User: Which surface of the bacterial YhcG N-terminal domain-containing protein does this 88-residue minibinder cover?

Target: MKTKKLTSPDYVSFVADLKLRIVTARLGAARAVNSELILLYWDIGRAIVEKQRIAKWGDSVVEQLAADLRREFPDMRGFSTANIWRMRQLYEIHTQPEFLAQVAREMKN

Starting binder: SLEEFLESVPDPKLRQVLTKMARKFIKKVKNGENPLEVILAALQKVMEDADDDDDVDEDDIELLQSKDGFKYFVKFLYELYVYWKANQ

Predicted structure:
């Protein structure tokens, strides 16, 4: 029942990196679709899965991350707890590098 | 194939929604829209509830946001990409 707050240096560094990447992706939002933000969502999902597997982070990290990102970026949609879970699901379903590599190539041009 | 994937979707309502979206995708690509941009706009709409994509009806959003619905939706987007590549 009790959610442990993650205050480890690893978590703090992880969130700090995500905040910078979110700012960078927002600058690419001039188009009808923000492909850099979508690719970032996939990578957030990947990073969560890897930290849960390797560093044994619990599921409470999803709620804490959602809260931290909403506090830092209050004007952005997409950082609800449910949507962070969808980012994880997005990665788990599409671990095929060919599709994501093609997305990255086509979006840079 | 895209048709085989759609037939494999077990929930009839979800299958109907994804089939409708596939028809819209094909029409938009025939009209010259970039297929990858259409795919990513649909994903963005479902994940961010953005109002700038008419391929995803507002009534269908809750279904596509559900745990099972989102799973099949993401697989569907990959099948659209494969469909487009095969028909180049």
């Amino acid at each position: 029942m009790k959610t442990k707050k993650l205050t480890s240096p690893d978590y703090v560094s992880f969130v700090a990196d995500l905040k910078l990447r979110i700012v960078t992706a927002r600058l690419g939002a001039a188009r009808a679709v923000n492909s850099e933000l979508i690719l970032l969502y996939w990578d957030i999902g990947r990073a969560i899965v890897e930290k849960q597997r390797i560093a044994k982070w619990g599921d409470s990290v999803v709620e804490q991350l959602a809260a931290d990102l909403r506090r830092e970026f209050p004007d952005m949609r997409g950082f609800s707890t449910a949507n962070i879970w969808r980012m994880r699901q997005l990665y788990e379903i599409h671990t095929q590098p060919e599709f994501l590599a093609q997305v990255a190539r086509e979006m840079k041009n | 194939s895209l048709e085989e994937f759609l037939e494999s979707v077990p929930d009839p309502k979800l299958r109907q929604v994804l089939t409708k979206m596939a028809r819209k995708f094909i029409k938009k690509v025939k009209n010259g829209e970039n297929p990858l941009e259409v795919i990513l706009a649909a994903l963005q709409k479902v994940m961010e509830d953005a109002d700038d994509d008419d391929d995803v009806d507002e009534d269908d959003i809750e279904l596509l946001q559900s745990k099972d619905g989102f799973k099949y939706f993401v697989k569907f987007l990959y099948e659209l990409y494969v469909y487009w590549k095969a028909n180049q």

Reply: It covers a mostly helical face. The binder's third helix lies along the target's V33 to Y41 stretch and reaches its V103 and M107. The fifth helix covers target L90, I93, H94 and F99. All structures and outcomes here are model predictions, unverified by measurement.

User: Each trial changes binder residues in the parent sequence, the best design so far. Is binding preserved in the E48V+Q65E+F70L+K75F variant?

Reply: No, it's predicted to be greatly reduced. In the parent, E48 hydrogen-bonds to target Y41, Q65 and F70 lie against target R86, and K75 rests on target I93. The variant has no reliable placement, so no single change can be blamed.

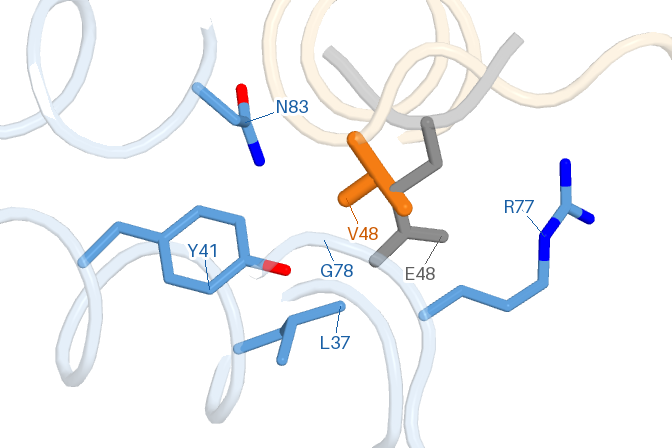
E48V near target Y41, R77 and N83, with the old side chain gray, the new one orange and target residues blue. The close-ups each come from a single predicted structure, whose polar contacts are dashed; a bond that most other predictions lack is treated as absent in the text.

User: Is complex formation favoured or disfavoured by L36Q+E37R+Q65M+F70D?

Reply: Strongly disfavoured, in the prediction. L36 and E37 normally touch target M107, while Q65 and F70 meet target R86. Making positions 36 and 70 polar may cost nonpolar packing, but the modelled complex is too uncertain to tell.

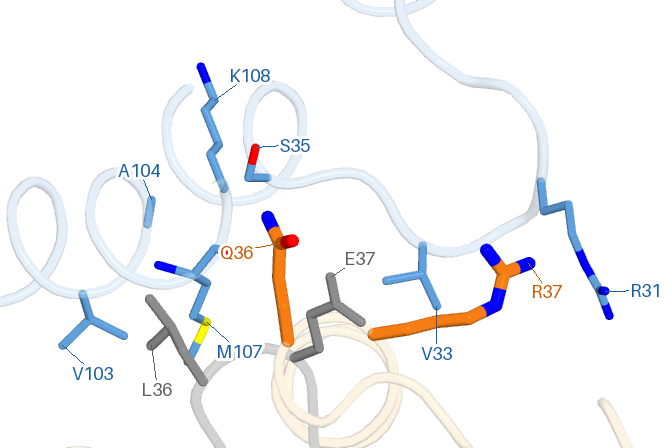
E37R and L36Q near target V33, V103 and M107.

User: What's your best estimate of whether L36A strengthens, weakens or preserves binding?

Reply: Strengthens, by this estimate, and it joins the parent sequence. Alanine keeps leucine's contacts with target V103, E106 and M107. Binder L40 now also reaches target I38 and A104, and binder N34 hydrogen-bonds to the backbone of target M107. The smaller side chain probably lets the third helix settle closer.

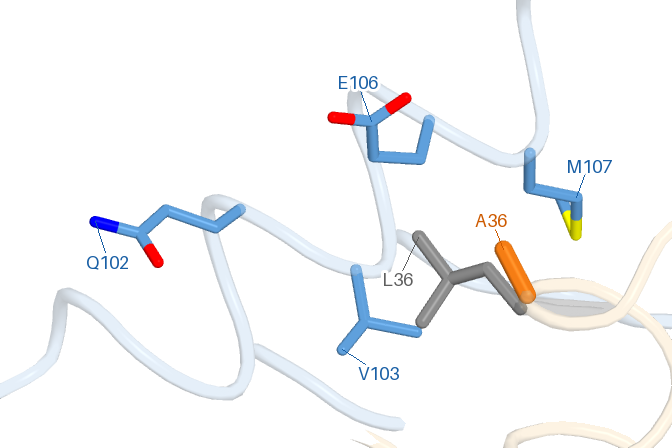
L36A beside target V103, E106 and M107.

User: Comment on whether W84Q favours or disfavours binding.

Reply: It's predicted to do neither, so W84 stays. This fifth-helix tryptophan lies against target E106, which glutamine only grazes. Binder N34 and Y81 gain contacts with that glutamate, perhaps compensating.

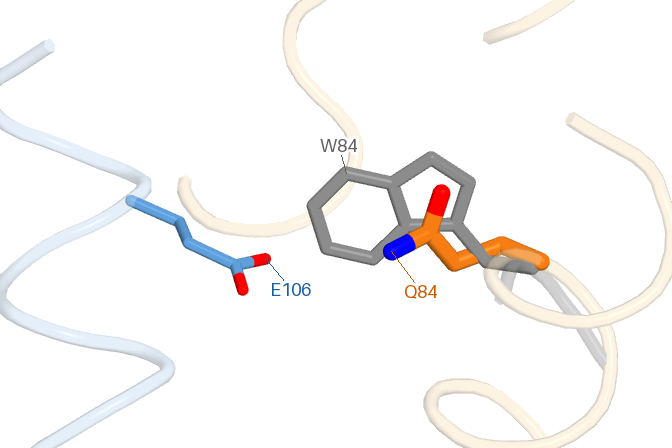
W84Q beside target E106.

User: Would K75I hurt the binder's grip?

Reply: No, predicted binding holds steady, and the parent keeps K75. Isoleucine rests on target I93 just as lysine does, suggesting that this fifth-helix contact can do without a positive charge.

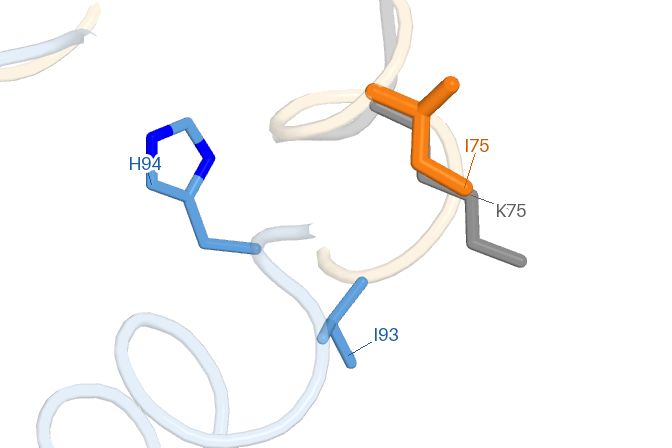
K75I beside target I93 and H94.

User: Is D49S a gain-of-affinity substitution?

Reply: No, computed affinity is about the same, and it isn't adopted. D49, in the loop after the third helix, only brushes target R77, and serine makes no lasting contact. There seems to be little to lose here.

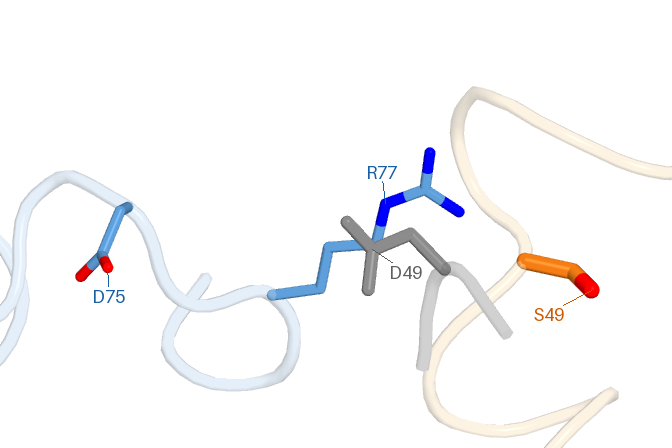
D49S near target D75 and R77.

User: Is binding preserved with M47F+E48L+D49N+A50E?

Reply: Preserved and improved, according to the model, and all four changes carry forward. F47 occupies methionine's site among target Y41, N83, R86, M87 and L90, keeping the backbone hydrogen bond to N83. A rigid aromatic ring may fill that site better. L48 gives up glutamate's hydrogen bond to target Y41, instead lying against target R77 and bonding to it through the backbone. N49 still only brushes that arginine, and position 50 remains out of contact. Positions 47 and 48 are plausible contributors, but neither is isolated.

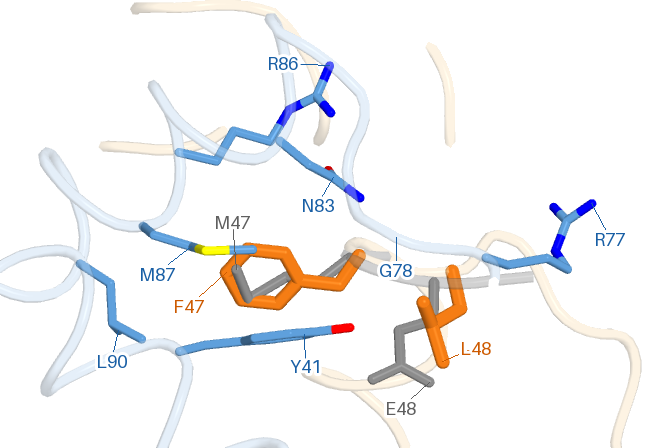
M47F and E48L among target Y41, R77, N83, R86, M87 and L90.

User: Does L40T+Q44H+F70P+K71S favour or disfavour complex formation?

Reply: It's predicted to disfavour it heavily, leaving no dependable docked structure. In the parent, L40 nestles among target S35, V103, A104 and M107, and Q44 hydrogen-bonds to the backbone of target A32 and N34. F70 and K71 cover target L90 and I93, respectively. Proline could also distort the fifth helix, though the causes can't be separated.

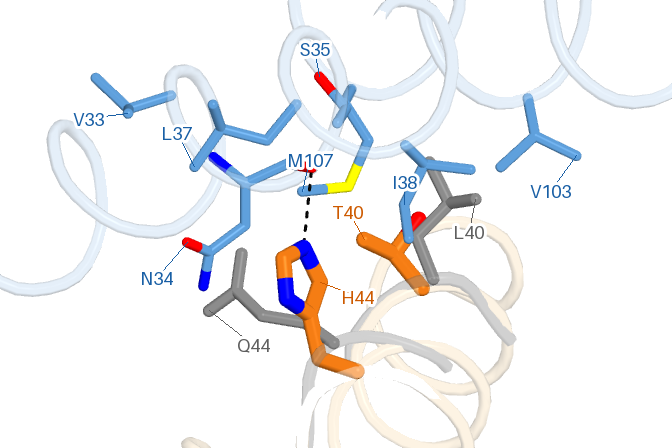
L40T and Q44H near target N34, S35, I38, V103 and M107.

User: Could you estimate whether L40W strengthens, weakens or preserves binding?

Reply: Weakens it greatly, by this estimate. Tryptophan keeps target S35 and M107 but trades V103 and A104 for the target's N34 and I38. Binder Q44 and N34 lose their hydrogen bonds to the target backbone, and a new salt bridge from binder E37 to target R31 doesn't make up the difference. The ring is probably too bulky for a site that suits leucine.

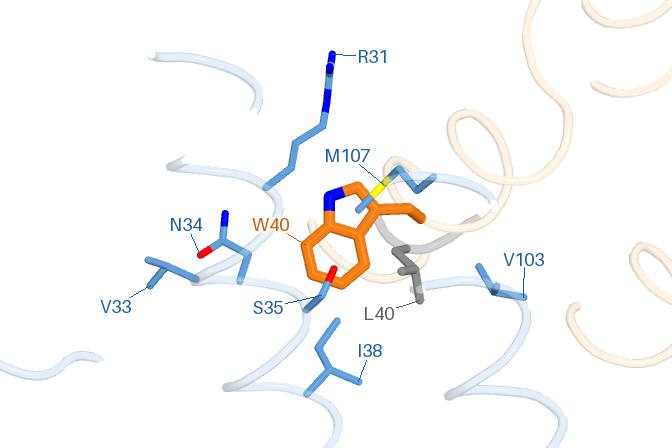
L40W among target N34, S35, I38, V103 and M107.

User: Comment on how L40N+L48K+Q65H+Y78F affects binding.

Reply: It strongly disfavours binding in the model. N40 retains only target M107, K48 loses the backbone bond to target R77, and H65 loses the one to target R86. F78 keeps tyrosine's packing on target H94 and F99. A small polar residue plausibly underfills leucine's site at 40, although the other changes may contribute.

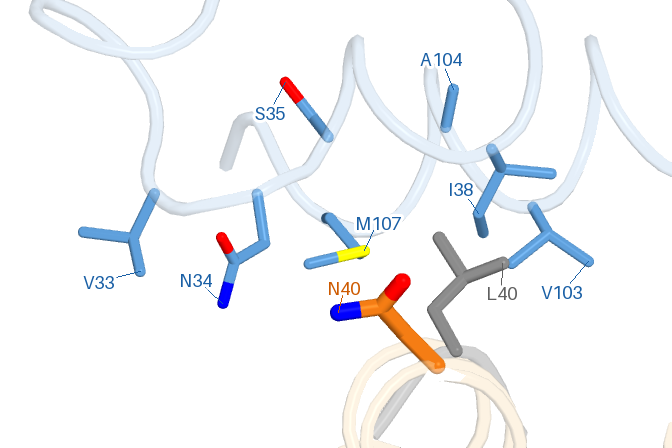
L40N near target S35, V103, A104 and M107.

User: Would A41L+L43K+K67R+Y81D hurt the grip?

Reply: Yes, it's expected to weaken binding severely, with no trustworthy pose. In the parent, A41 skims target V33 and K67 bonds through its backbone to target Q89. L43 sits against target I38 and L90, and Y81 against target F99 and V103. Putting charges on those two nonpolar patches is a likely, unproven cause.

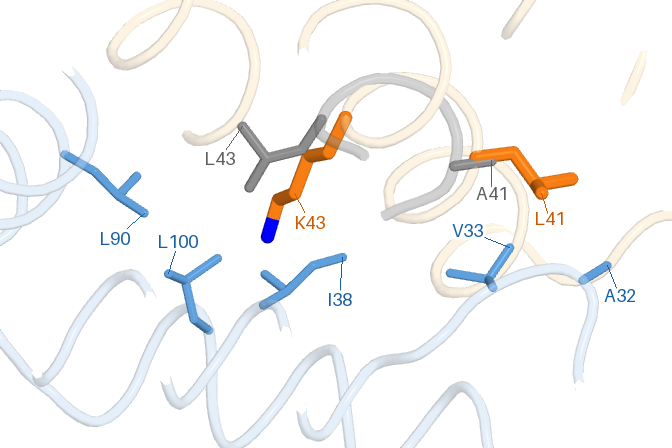
L43K and A41L, with the variant laid onto the parent's pose, near target V33, I38 and L90.

User: Does L43I+F47Y+N49D+Y78H gain affinity?

Reply: No, predicted affinity falls sharply, and the binder's placement becomes uncertain. L43 and F47 both meet target L90 in the parent, Y78 covers target H94 and F99, and N49 is peripheral. Altered branching at 43 or an added hydroxyl at 47 could upset a close fit, but neither is tested alone.

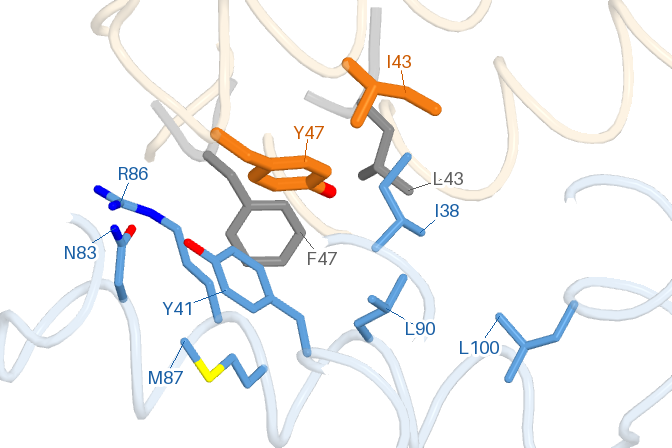
F47Y and L43I near target I38, Y41, M87 and L90.

User: Is binding preserved in the N49P+F70L+Y78F+Y81I variant?

Reply: No, it's predicted to be much reduced. The parent's F70, Y78 and Y81 form an aromatic strip running from target R86 to V103. Trimming that strip may cost packing, and proline may strain the loop at 49. Without a credible complex, both remain guesses.

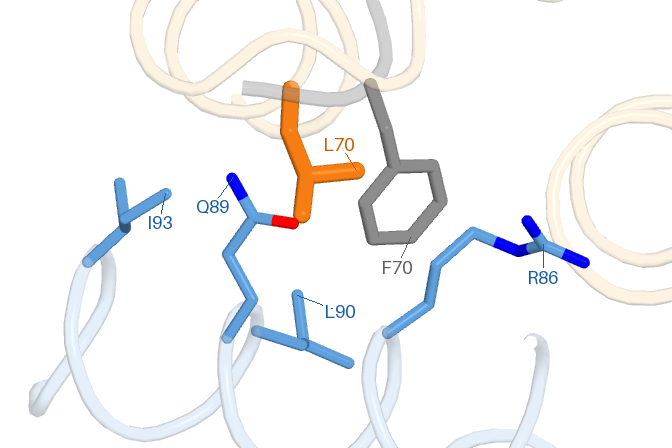
F70L beside target R86, Q89, L90 and I93.

User: Is complex formation favoured or disfavoured by E37Q+K71L+V74L+Y81V?

Reply: Strongly disfavoured, as modelled. Q37 and L71 keep their respective contacts with target M107 and I93. L74 shifts its packing from target H94 to Q89, while binder F70 loses target L90. V81 keeps target F99 but loses V103 and the hydrogen bond to E106. Crowding at 74 and lost reach at 81 could both matter.

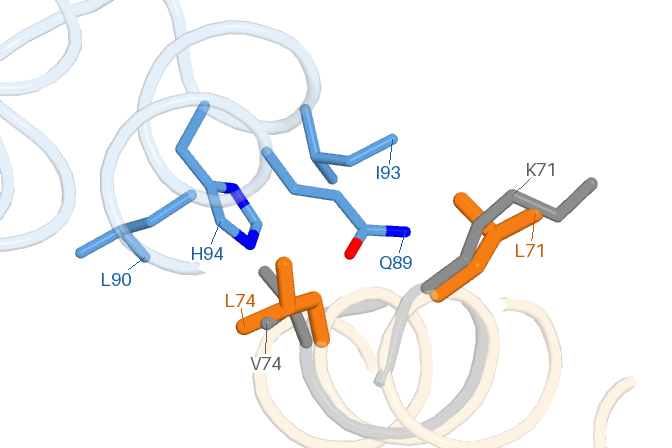
V74L and K71L near target Q89, L90, I93 and H94.

User: What's your estimate for A41S: strengthened, weakened or preserved binding?

Reply: Preserved, by this estimate, so A41 stays. Both residues merely skim target V33 from the third helix, which probably leaves the added hydroxyl little to help or hinder.

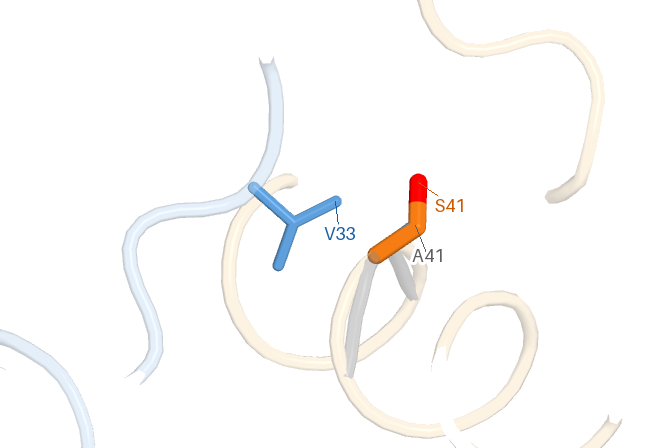
A41S beside target V33.

User: Comment on whether K75E favours or disfavours binding.

Reply: It's predicted to disfavour binding strongly. Glutamate nearly loses lysine's contact with target I93. Farther away, binder N34 and Q44 lose their bonds to the target backbone, though Q44 finds another bond to target N34 and binder E37 pairs with target R31. Since isoleucine is tolerated at 75, the trouble may be the negative charge or reduced nonpolar contact. The local contacts don't explain the distant rearrangement.

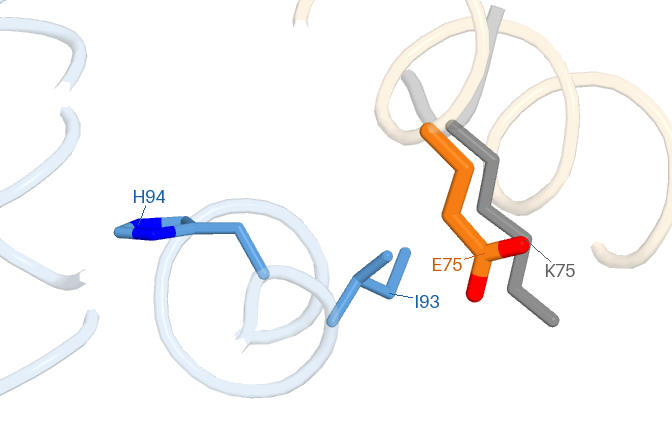
K75E beside target I93 and H94.

User: Would E37K+A41S+K67P+Y81W hurt the grip?

Reply: No, binding is expected to hold steady, and the parent stands. K37 adds target V33, S41 still skims it, and P67 keeps the backbone bond to target Q89. W81 spreads across target F99, Q102, V103 and E106 but lacks tyrosine's hydrogen bond. Binder L40, F70 and V74 each lose some packing, so gains and losses may cancel.

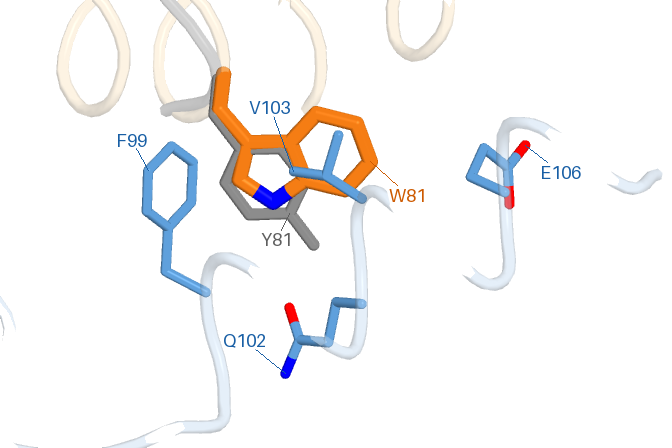
Y81W, one of this trial's changes, beside target F99, Q102, V103 and E106.

User: Is Y81W alone a gain-of-affinity substitution?

Reply: No, predicted affinity is essentially unchanged, so Y81 stays. Tryptophan again adds packing on target Q102 and E106 while giving up the hydrogen bond to E106, and binder W84 loses its contact there. Either large aromatic appears to suit this site.

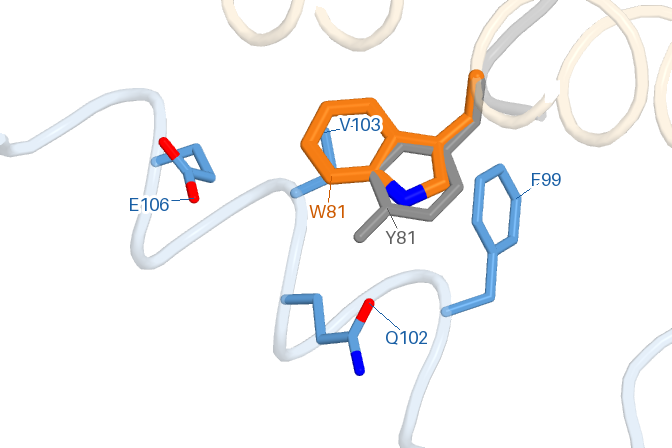
Y81W beside target F99, Q102, V103 and E106.

User: Which design is best overall?

Reply: The one carrying L36A+M47F+E48L+D49N+A50E, which is predicted to bind far better than the start, with a confidently modelled interface.

Final binder: SLEEFLESVPDPKLRQVLTKMARKFIKKVKNGENPAEVILAALQKVFLNEDDDDDVDEDDIELLQSKDGFKYFVKFLYELYVYWKANQ

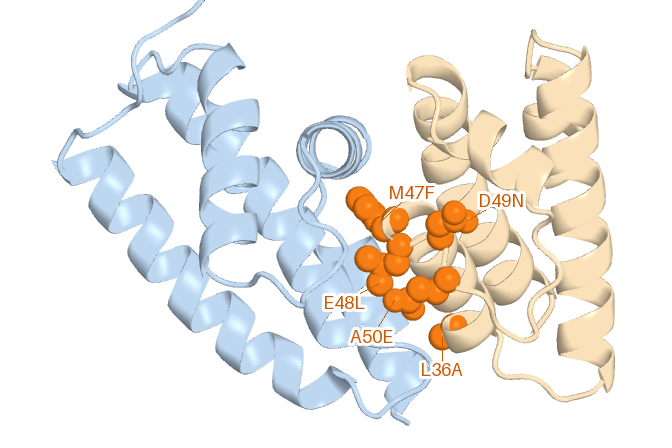
The whole final complex, with the target pale blue, the binder pale orange and side chains that differ from the start as orange spheres.

User: What does this target want from a binder?

Reply: The predictions favour a closely fitted nonpolar face on the third helix: small alanine at 36 against target V103 and M107, leucine at 40 beside it, and L43 and F47 meeting target L90. Q44 and binder N34 add hydrogen bonds to the target backbone, and L48 meets target R77.

On the fifth helix, they favour F70, V74 and Y78 over target L90, I93, H94 and F99, and tyrosine or tryptophan at 81. The preferences at 43, 44, 47, 48, 70, 74 and 78 are less certain, since those positions change only in combination. Positions 41, 49 and 84 tolerate the polar replacements tried singly, and 75 accepts lysine or isoleucine.

The clearest things the predictions argue against are tryptophan at 40 and glutamate at 75. More tentatively, avoid polar residues at 40, charges at 43 and 70, and smaller side chains at 70 and 81.